# Fitting a helical minibinder to a TIGR03086 family protein

A site that mixes hydrocarbon with charge sets a binder two tasks: covering nonpolar side chains, and supplying partners for any polar groups it cuts off from water. The target here, a TIGR03086 family protein from Streptosporangiales, offered such a site, with aliphatic and aromatic residues lying among histidines, charged side chains and loop backbone.

Target sequence: MDDRPILRSLGITLEAWRALMDRLTAADLVLATPNPGWDVADVIGHSIAVTRKFAAFAAGATDRPRTPEHGLIGDDHRTAFDDAAAEALAAWRGADPRRQCHLPTFPAELAAGINLIDLLAHGWDIRQATGAAFHCPDEVWSAGLDAARRTVGEHRSPEHYAPELPVEPDASAETRFLRYLGRQAVHVW

Starting binder, 64 residues: MKHKMKPETRKRYDEMLKKLKEAIKESGSPKYAILYALLRAASDEGYSDAQIDSAIDVIEFLID

Predicted starting complex, target first:
């Protein structure tokens, strides 16, 4: 389980997020991000909610739970994220990768991939907004790109994904991931 | 779209697609676009009404 590239990459990304949370101040939380209408606090709350929902899915939850932390980071964004990350790591370590929602194209590994893509994209959004360091190894960005590409098979409609932006032949793994999602840097940090 | 959905499943499917499409416009989170594509793919591959209903249940769980 833990030696699977997607789960290892998710773990590394959760740690990069913990470091990012430690760098942010209260003043940072109200800064606007590249997501229209979302400040940094909104992005953090969203990614916490995603991380907790996908962890619950990995742990075998079948009910649609009430989610009192919708868009909320409480009084301490660091603790809120630490708690979500710990829950996610525990859930994914114990997950059966063949456990499915009875949809053959939505295995547990795909759900982990969606969580990885979300954290990478939004970690970058926070870095764009604040300048706070957010760095992942090239292999993690490549795993995110691979996960994103696997969701756009020939049976999926390309018009519902952001158009891939062009990349130079020597572009970094991070740049390739971001361009695939249609994200373009406003600031180079 | 290899088979016709029952009217009730079609209604749920159309409402979920609408919800995801609006979330794509409002959010910038890649998860909504991915989930939209997966639900569309399931329909295009001719999954049964039960499989479509189950996919919708999972998607509702993940975006709630």
């Amino acid at each position: 389980m833990d030696d699977r590239p997607i789960l290892r990459s998710l773990g590394i990304t959760l740690e990069a997020w913990r470091a990012l949370m430690d760098r942010l101040t209260a003043a940072d939380l109200v800064l606007a991000t590249p997501n229209p209408g979302w400040d940094v606090a909104d992005v953090i709350g969203h990614s916490i909610a995603v991380t907790r929902k996908f962890a619950a899915f990995a742990a075998g939850a079948t009910d649609r739970p009430r989610t009192p932390e919708h868009g909320l980071i409480g009084d301490d964004h660091r603790t809120a994220f630490d708690d979500a990350a710990a829950e996610a790591l525990a859930a994914w370590r114990g997950a059966d990768p063949r456990r499915q929602c009875h949809l053959p194209t939505f295995p547990a590994e795909l759900a982990a991939g969606i969580n990885l893509i979300d954290l990478l994209a939004h970690g970058w959004d926070i870095r764009q907004a604040t300048g706070a360091a957010f760095h992942c190894p090239d292999e993690v960005w490549s795993a995110g790109l691979d996960a994103a590409r696997r969701t756009v098979g020939e049976h999926r409609s390309p018009e519902h994904y952001a158009p891939e932006l062009p990349v130079e032949p020597d572009a970094s793994a991070e740049t390739r991931f971001l361009r695939y999602l249609g994200r373009q840097a406003v600031h180079v940090w | 779209m290899k088979h016709k959905m029952k009217p009730e499943t079609r209604k749920r499917y159309d409402e979920m697609l609408k919800k995801l499409k609006e979330a794509i416009k409002e959010s910038g989170s890649p998860k909504y676009a991915i989930l939209y594509a997966l639900l569309r793919a399931a329909s295009d591959e001719g999954y049964s009404d039960a499989q479509i209903d189950s996919a919708i249940d999972v998607i509702e769980f993940l975006i709630d």

All structures and binding changes described here were predicted by a computational model, and none was measured. Each variant was built on the best design so far, the incumbent, and compared with it. The starting binder met the target mainly through helices 2 and 3 and the adjoining loops.

## The loop before helix 2 and the start of the helix

The first variant, S29A/S54R, was predicted to bind more weakly. Binder S29, in the loop, had lain against target H46 and hydrogen-bonded to both H46 and D118, while binder S54 in helix 3 only grazed target H102. The variant could not be placed reliably, so its contacts were unknown. Losing the hydroxyl at position 29 was a plausible cause, though the arginine could also have mattered.

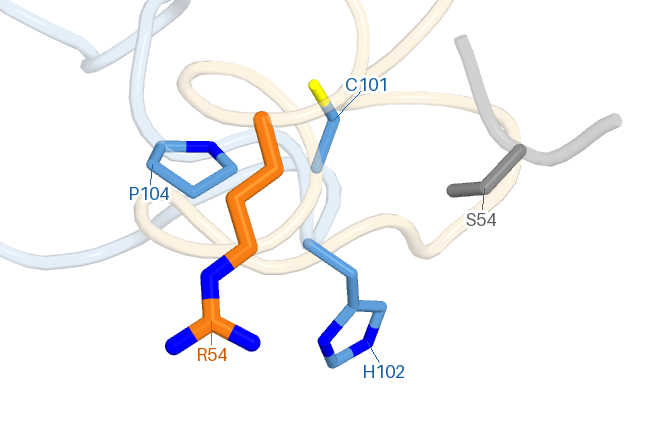
S54R near target C101, H102 and P104, overlaid on the incumbent's pose, with the old side chain gray, the new one orange and target residues blue. In every panel, a dashed line is a polar contact in that particular model; some don't hold up in repeat predictions, and the text doesn't count them.

S29H/F61L also brought a predicted loss. In helix 3, binder F61 had spread its ring across target K53, A56, F57 and the following loop. No dependable binding geometry emerged. Histidine may have been too bulky for the serine's place, or leucine too small to replace the ring.

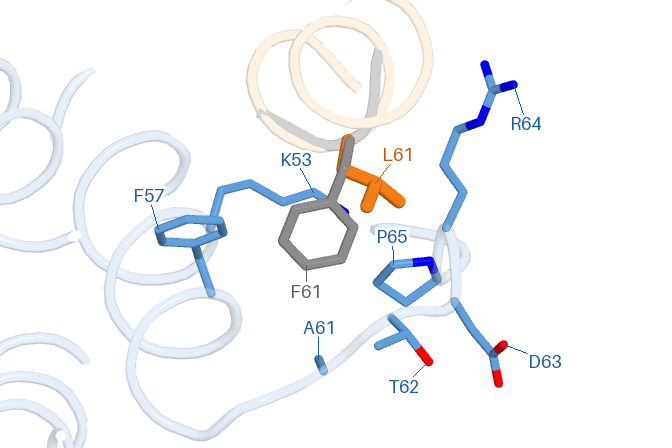
F61L overlaid on the incumbent's pose, with target K53, F57, A61 and R64.

With the single swap K31M, predicted affinity rose. Binder K31, early in helix 2, had rested on target V50, and methionine kept that contact while reaching F54 and I114. Elsewhere, binder Y32 met target H46, and binder L62 lost touch with target F57. A flexible, uncharged chain probably suited these nonpolar neighbors better than lysine, whose charge is costly to remove from water. This variant became the incumbent.

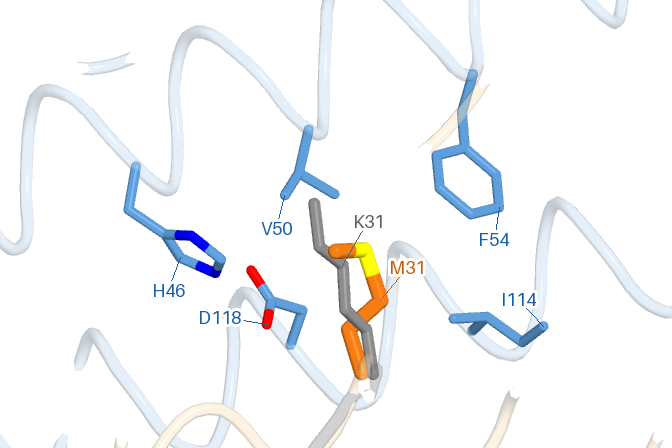
K31M among target H46, V50, F54, I114 and D118.

Y32H/I63Q was predicted to impair binding. In helix 2, the smaller histidine only brushed target H46, against which tyrosine had packed. Binder position 63, in helix 3, made marginal contact with target K53 before and after. The reduced ring contact offered one explanation, but the two swaps were not tested apart.

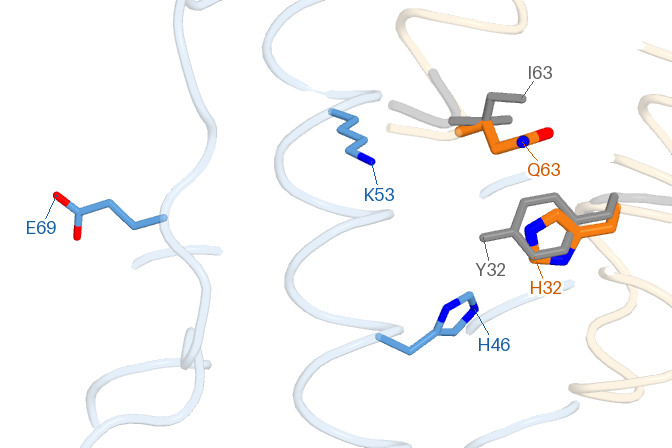
Y32H and I63Q with target H46, K53 and E69.

## The middle of helix 2 and the C-terminal end

I34L/D64N was predicted to be beneficial, and both swaps were carried forward. In helix 2, leucine touched the same target residues as isoleucine had: I114, I117 and T151. At the binder's C terminus, asparagine gave up aspartate's salt bridge to target K53, stayed against R66, and hydrogen-bonded to the backbone of R64, while its own backbone bonded to that of target T67.

Contacts also shifted along helix 2. Binder A37 reached target V152, and binder R40 and D44 replaced A41 at target H155, D44 through a hydrogen bond. Binder Y32 no longer packed against target H46. The new bonds may have outweighed the salt bridge, or leucine may have seated the helix better.

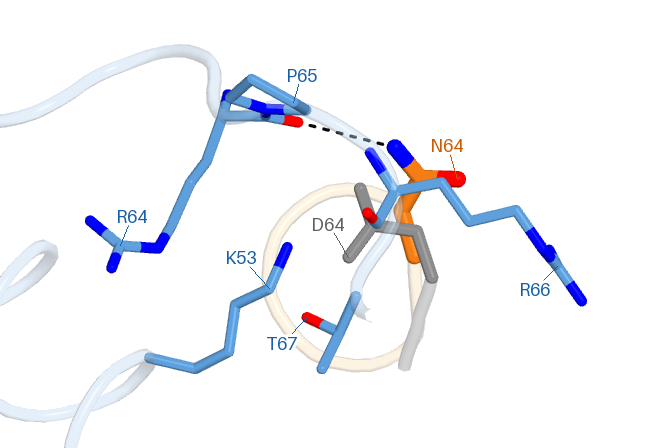
D64N beside target K53, R64, P65, R66 and T67.

I24M/L34F produced a large predicted loss. Binder position 24, in helix 1, stayed against target H160. Phenylalanine at 34 retained leucine's partners and added target A148, V152, Y161 and L181, and binder A41 returned to target H155. Touching more residues need not mean fitting better: the rigid ring may have crowded the site, although the contacts alone did not explain the result.

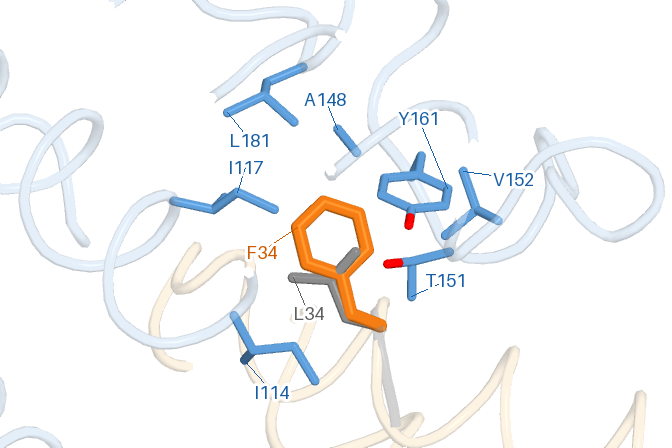
L34F among target I114, I117, A148, T151, V152, Y161 and L181.

Predicted affinity fell sharply with S29N/F61Q. The model found no trustworthy arrangement for this complex. Asparagine can form hydrogen bonds, but its longer reach may have been ill matched to target H46 and D118. Glutamine, meanwhile, put a polar amide where an aromatic ring had covered target A56 and F57.

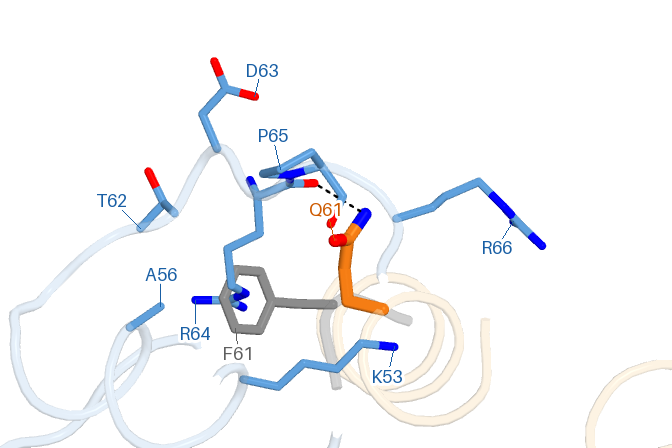
F61Q with target K53, A56, D63 and R64.

L35M/F61D was predicted to be strongly deleterious. Binder L35 in helix 2 had leaned on target F106, and the variant's own contacts could not be established. Methionine preserved nonpolar character, so suspicion fell more on aspartate, which brought a negative charge to a position beside target F57 and the acidic D63. The pairing left that inference untested.

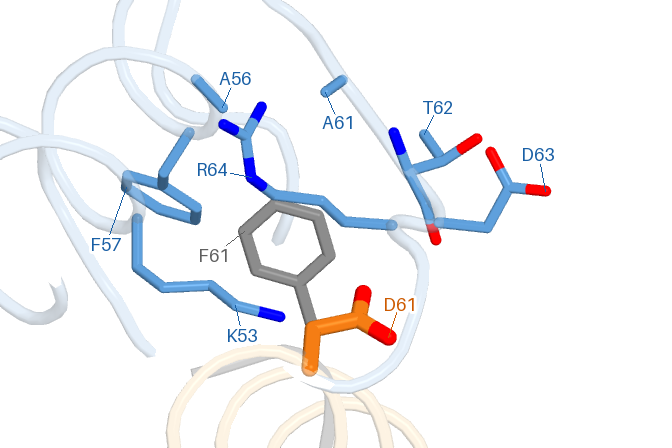
F61D superimposed on the incumbent's pose, near target A56, F57, D63 and R64.

K21E/I24V, both in helix 1, was predicted to be neutral and was not kept. Binder K21 had lacked a steady partner, whereas glutamate touched target H160. Valine at 24 maintained isoleucine's contact with the same histidine. This part of the interface appeared to tolerate both a charge reversal and a shorter side chain, at least together.

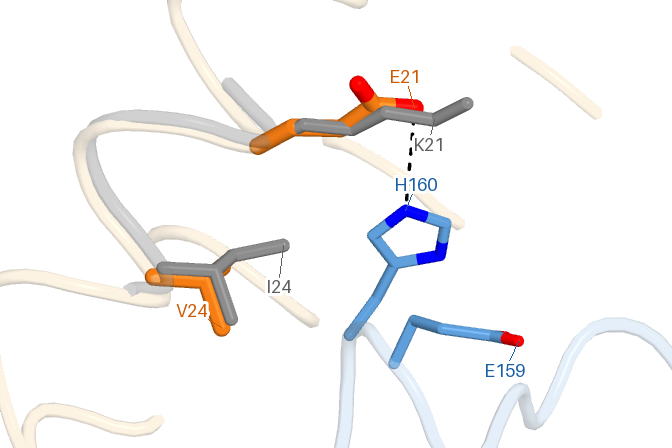
K21E and I24V beside target E159 and H160.

The variant L35W/N64Y was predicted to bind far more weakly. Its position on the target remained uncertain. Tryptophan may have overfilled the space that binder L35 occupied against target F106, and tyrosine lacked the amide with which binder N64 had engaged the backbone of target R64.

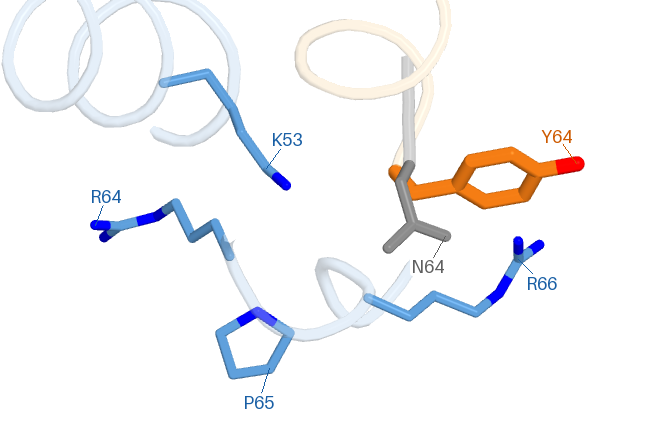
N64Y laid onto the incumbent's pose, with target K53, R64, P65 and R66.

## The nonpolar faces of helices 2 and 3 and their margins

L38V/S54Q gave a large predicted gain and became the incumbent. In helix 2, binder L38 had contacted target F106, L110 and T151, and valine kept only F106 and L110. Binder A37 also let go of target V152. In helix 3, glutamine lay against target L103, as serine had in the previous incumbent. No new partner accounted for the gain. Perhaps the shorter valine eased crowding, or the longer glutamine covered L103 better, but neither swap could be credited alone.

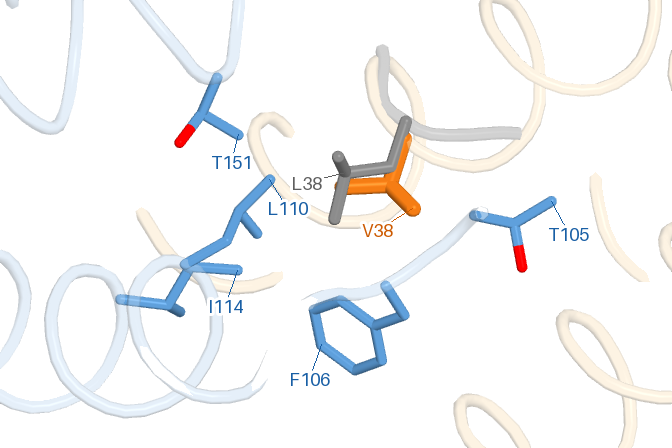
L38V among target T105, F106, L110, I114 and T151.

L34F/L62V was predicted to impair binding severely. Phenylalanine again extended to target A148, V152 and L181. Binder L62 in helix 3 had touched target F54, F57 and F106, but valine retained only F54, adding a backbone hydrogen bond to target K53. Binder M31 lost target F54, and binder R40 lost target H155. Both variants carrying F34 had now fared badly, suggesting an oversized ring, though thinner packing at 62 could have contributed here.

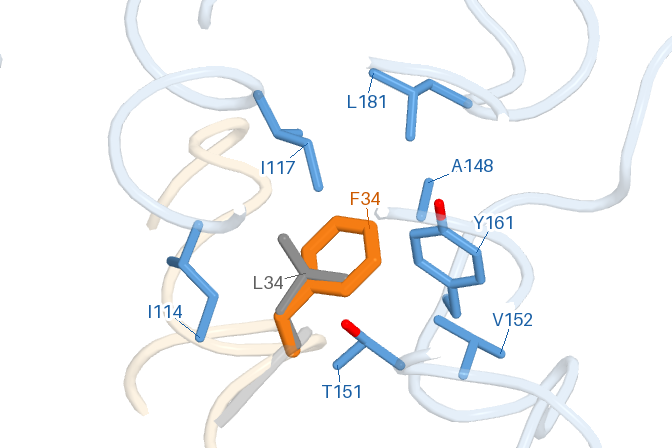
L34F with target I114, I117, A148, T151, V152 and L181.

For S27T/S29I, both in the loop before helix 2, predicted affinity dropped steeply. Binder S27 had only skimmed target W38, whereas S29 had held the hydrogen bonds to target H46 and D118. No reliable complex was obtained. Isoleucine, bulky and without a hydroxyl, seemed the likelier cause, since every variant that replaced S29 had been similarly hard to place.

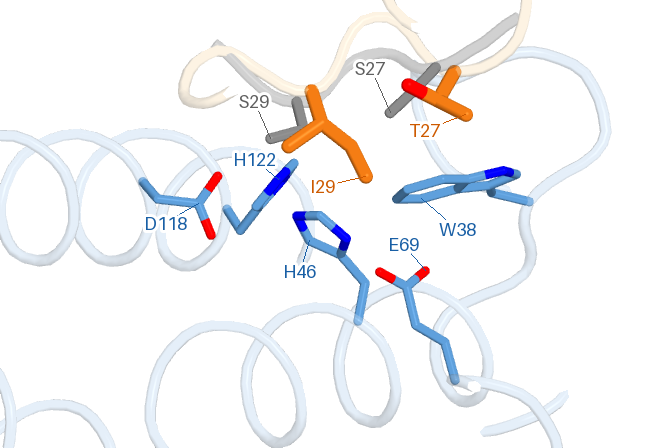
S27T and S29I overlaid on the incumbent's pose, near target W38, H46, D118 and H122.

G28W/F61Y was predicted to be deleterious. Tryptophan kept the loop's backbone hydrogen bond to target R183, added another to N35, and lay against N35, P36 and R183. Tyrosine bonded to the backbone of target K53 and touched K53 and T62, but left target A56, F57 and A61.

Among the accompanying shifts, binder S29 gained a hydrogen bond to target H122 but stopped packing against H46, and binder M31 lost target F54 and I114. The added polar contacts apparently failed to repay the lost nonpolar packing.

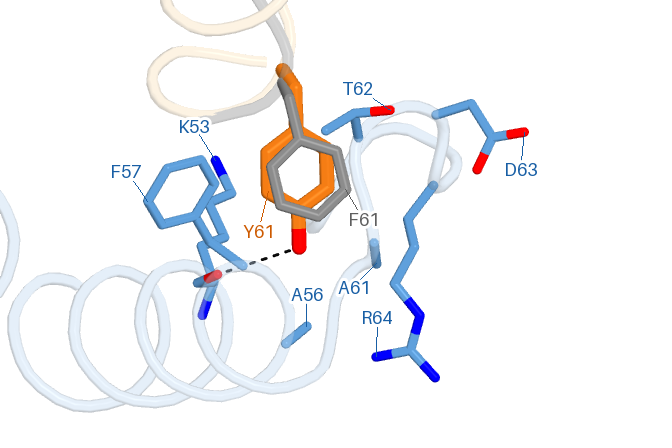
F61Y among target K53, A56, F57, A61, T62, D63 and R64.

M31N alone caused a large predicted loss. Methionine had spanned target V50, F54 and I114, and with asparagine the binder could not be positioned with confidence. Lysine, methionine and asparagine together suggested that this position rewarded nonpolar reach. Lysine at least offered a hydrocarbon stem, whereas asparagine was both short and polar.

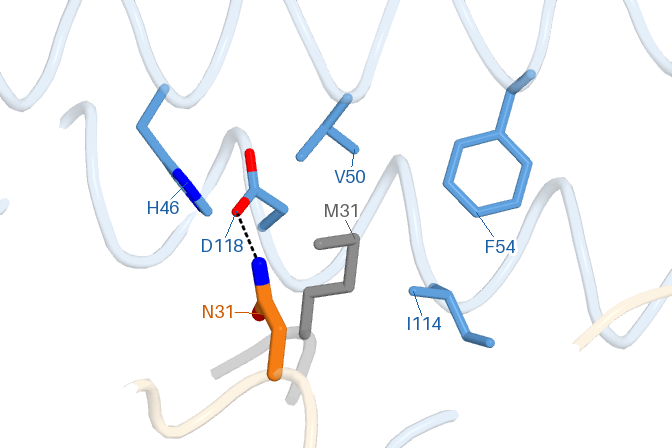
M31N with target H46, V50, F54, I114 and D118.

V58A left predicted affinity about the same, and valine was retained. In helix 3, alanine still touched target F57 and F106, while binder A37 regained target V152. A methyl group seemed sufficient here, perhaps helped by a small adjustment of the binder.

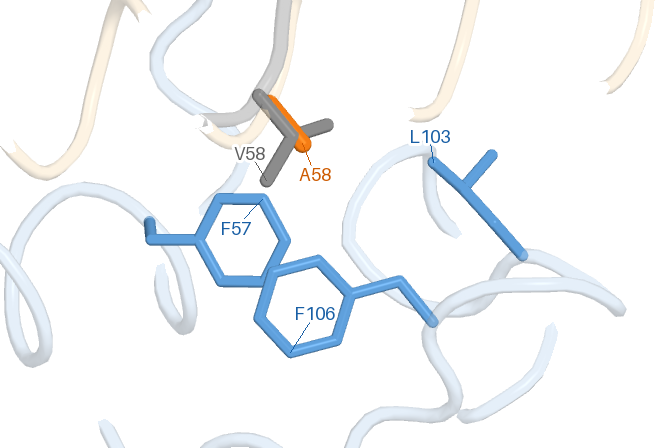
V58A beside target F57, L103 and F106.

E45T was likewise predicted to be neutral, so the incumbent stood. Neither side chain at this helix 2 position made steady contact with the target, which probably explained why removing the charge mattered so little.

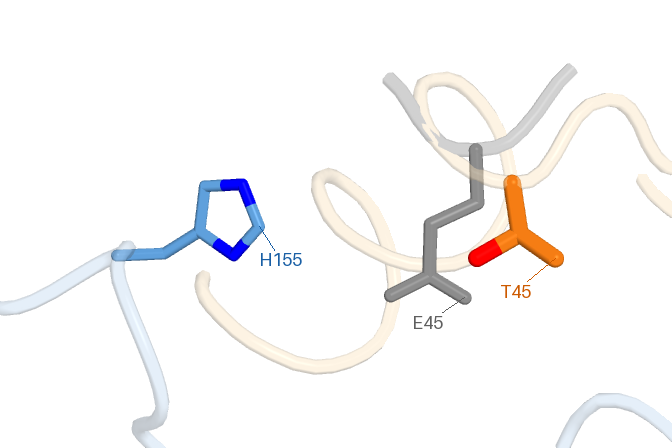
E45T shown with target H155.

With L34H, the binder was predicted to bind much more weakly. Histidine kept leucine's contacts with target I114, I117 and T151, reached A148 and hydrogen-bonded to T151. However, binder I24 lost target H160, binder R40 lost target H155, and the backbone bond from binder G28 to target R183 disappeared. The new hydrogen bond probably could not pay for burying a polar ring among isoleucines and disturbing the rest of the interface.

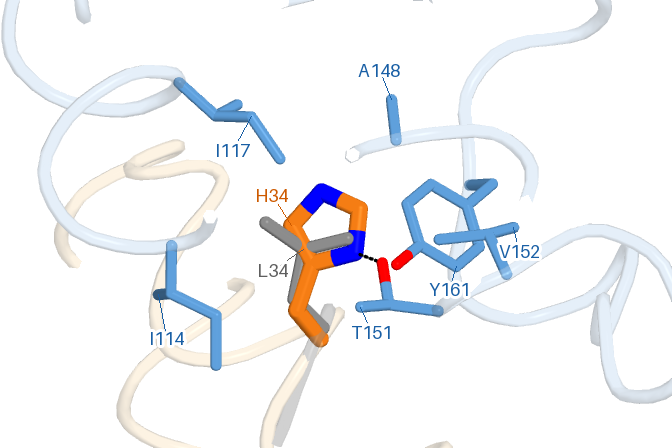
L34H among target I114, I117, A148, T151, V152 and Y161.

## The interface as a whole

The best design carried K31M/I34L/L38V/S54Q/D64N. It was predicted to bind far more tightly than the starting binder, and its interface was modelled with confidence.

Final sequence: MKHKMKPETRKRYDEMLKKLKEAIKESGSPMYALLYAVLRAASDEGYSDAQIDQAIDVIEFLIN

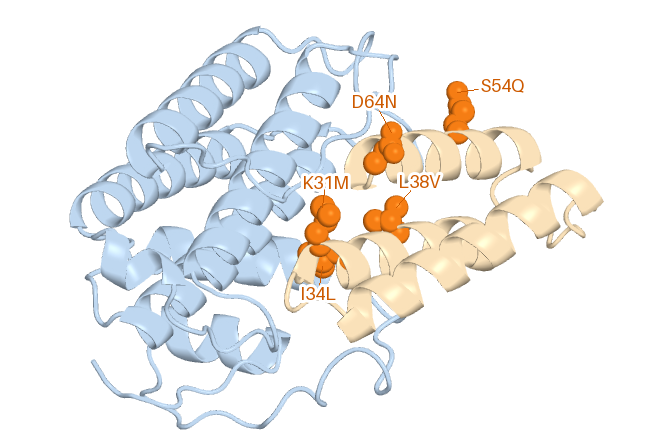
The final complex, with the target pale blue, the binder pale orange and the side chains that differ from the start as orange spheres.

The predictions favored nonpolar side chains of moderate size along binder helix 2. Single swaps gave the clearest evidence: methionine at 31, reaching target V50, F54 and I114, outperformed lysine and asparagine, and leucine at 34, against target I114, I117 and T151, outperformed histidine. Binder P30, L35 and V38 completed this face, although valine's gain was shared with Q54. On helix 3, the favored design kept F61 against target A56 and F57, and binder L62 among target F54, F57 and F106.

The favored polar contacts came from compact binder residues: the G28 backbone at target R183, S29 at target H46 and D118, and N64 along the backbone of target R64 and T67. These preferences, like those at binder positions 35, 61 and 62, rested on paired swaps and were less certain. Binder positions 21, 24, 45 and 58 tolerated the changes tried.

The predictions argued against rings at binder position 34, short polar or charged residues at 31, and replacement of S29 or F61. They favored preserving the nonpolar fit over adding contacts or hydrogen bonds at its expense.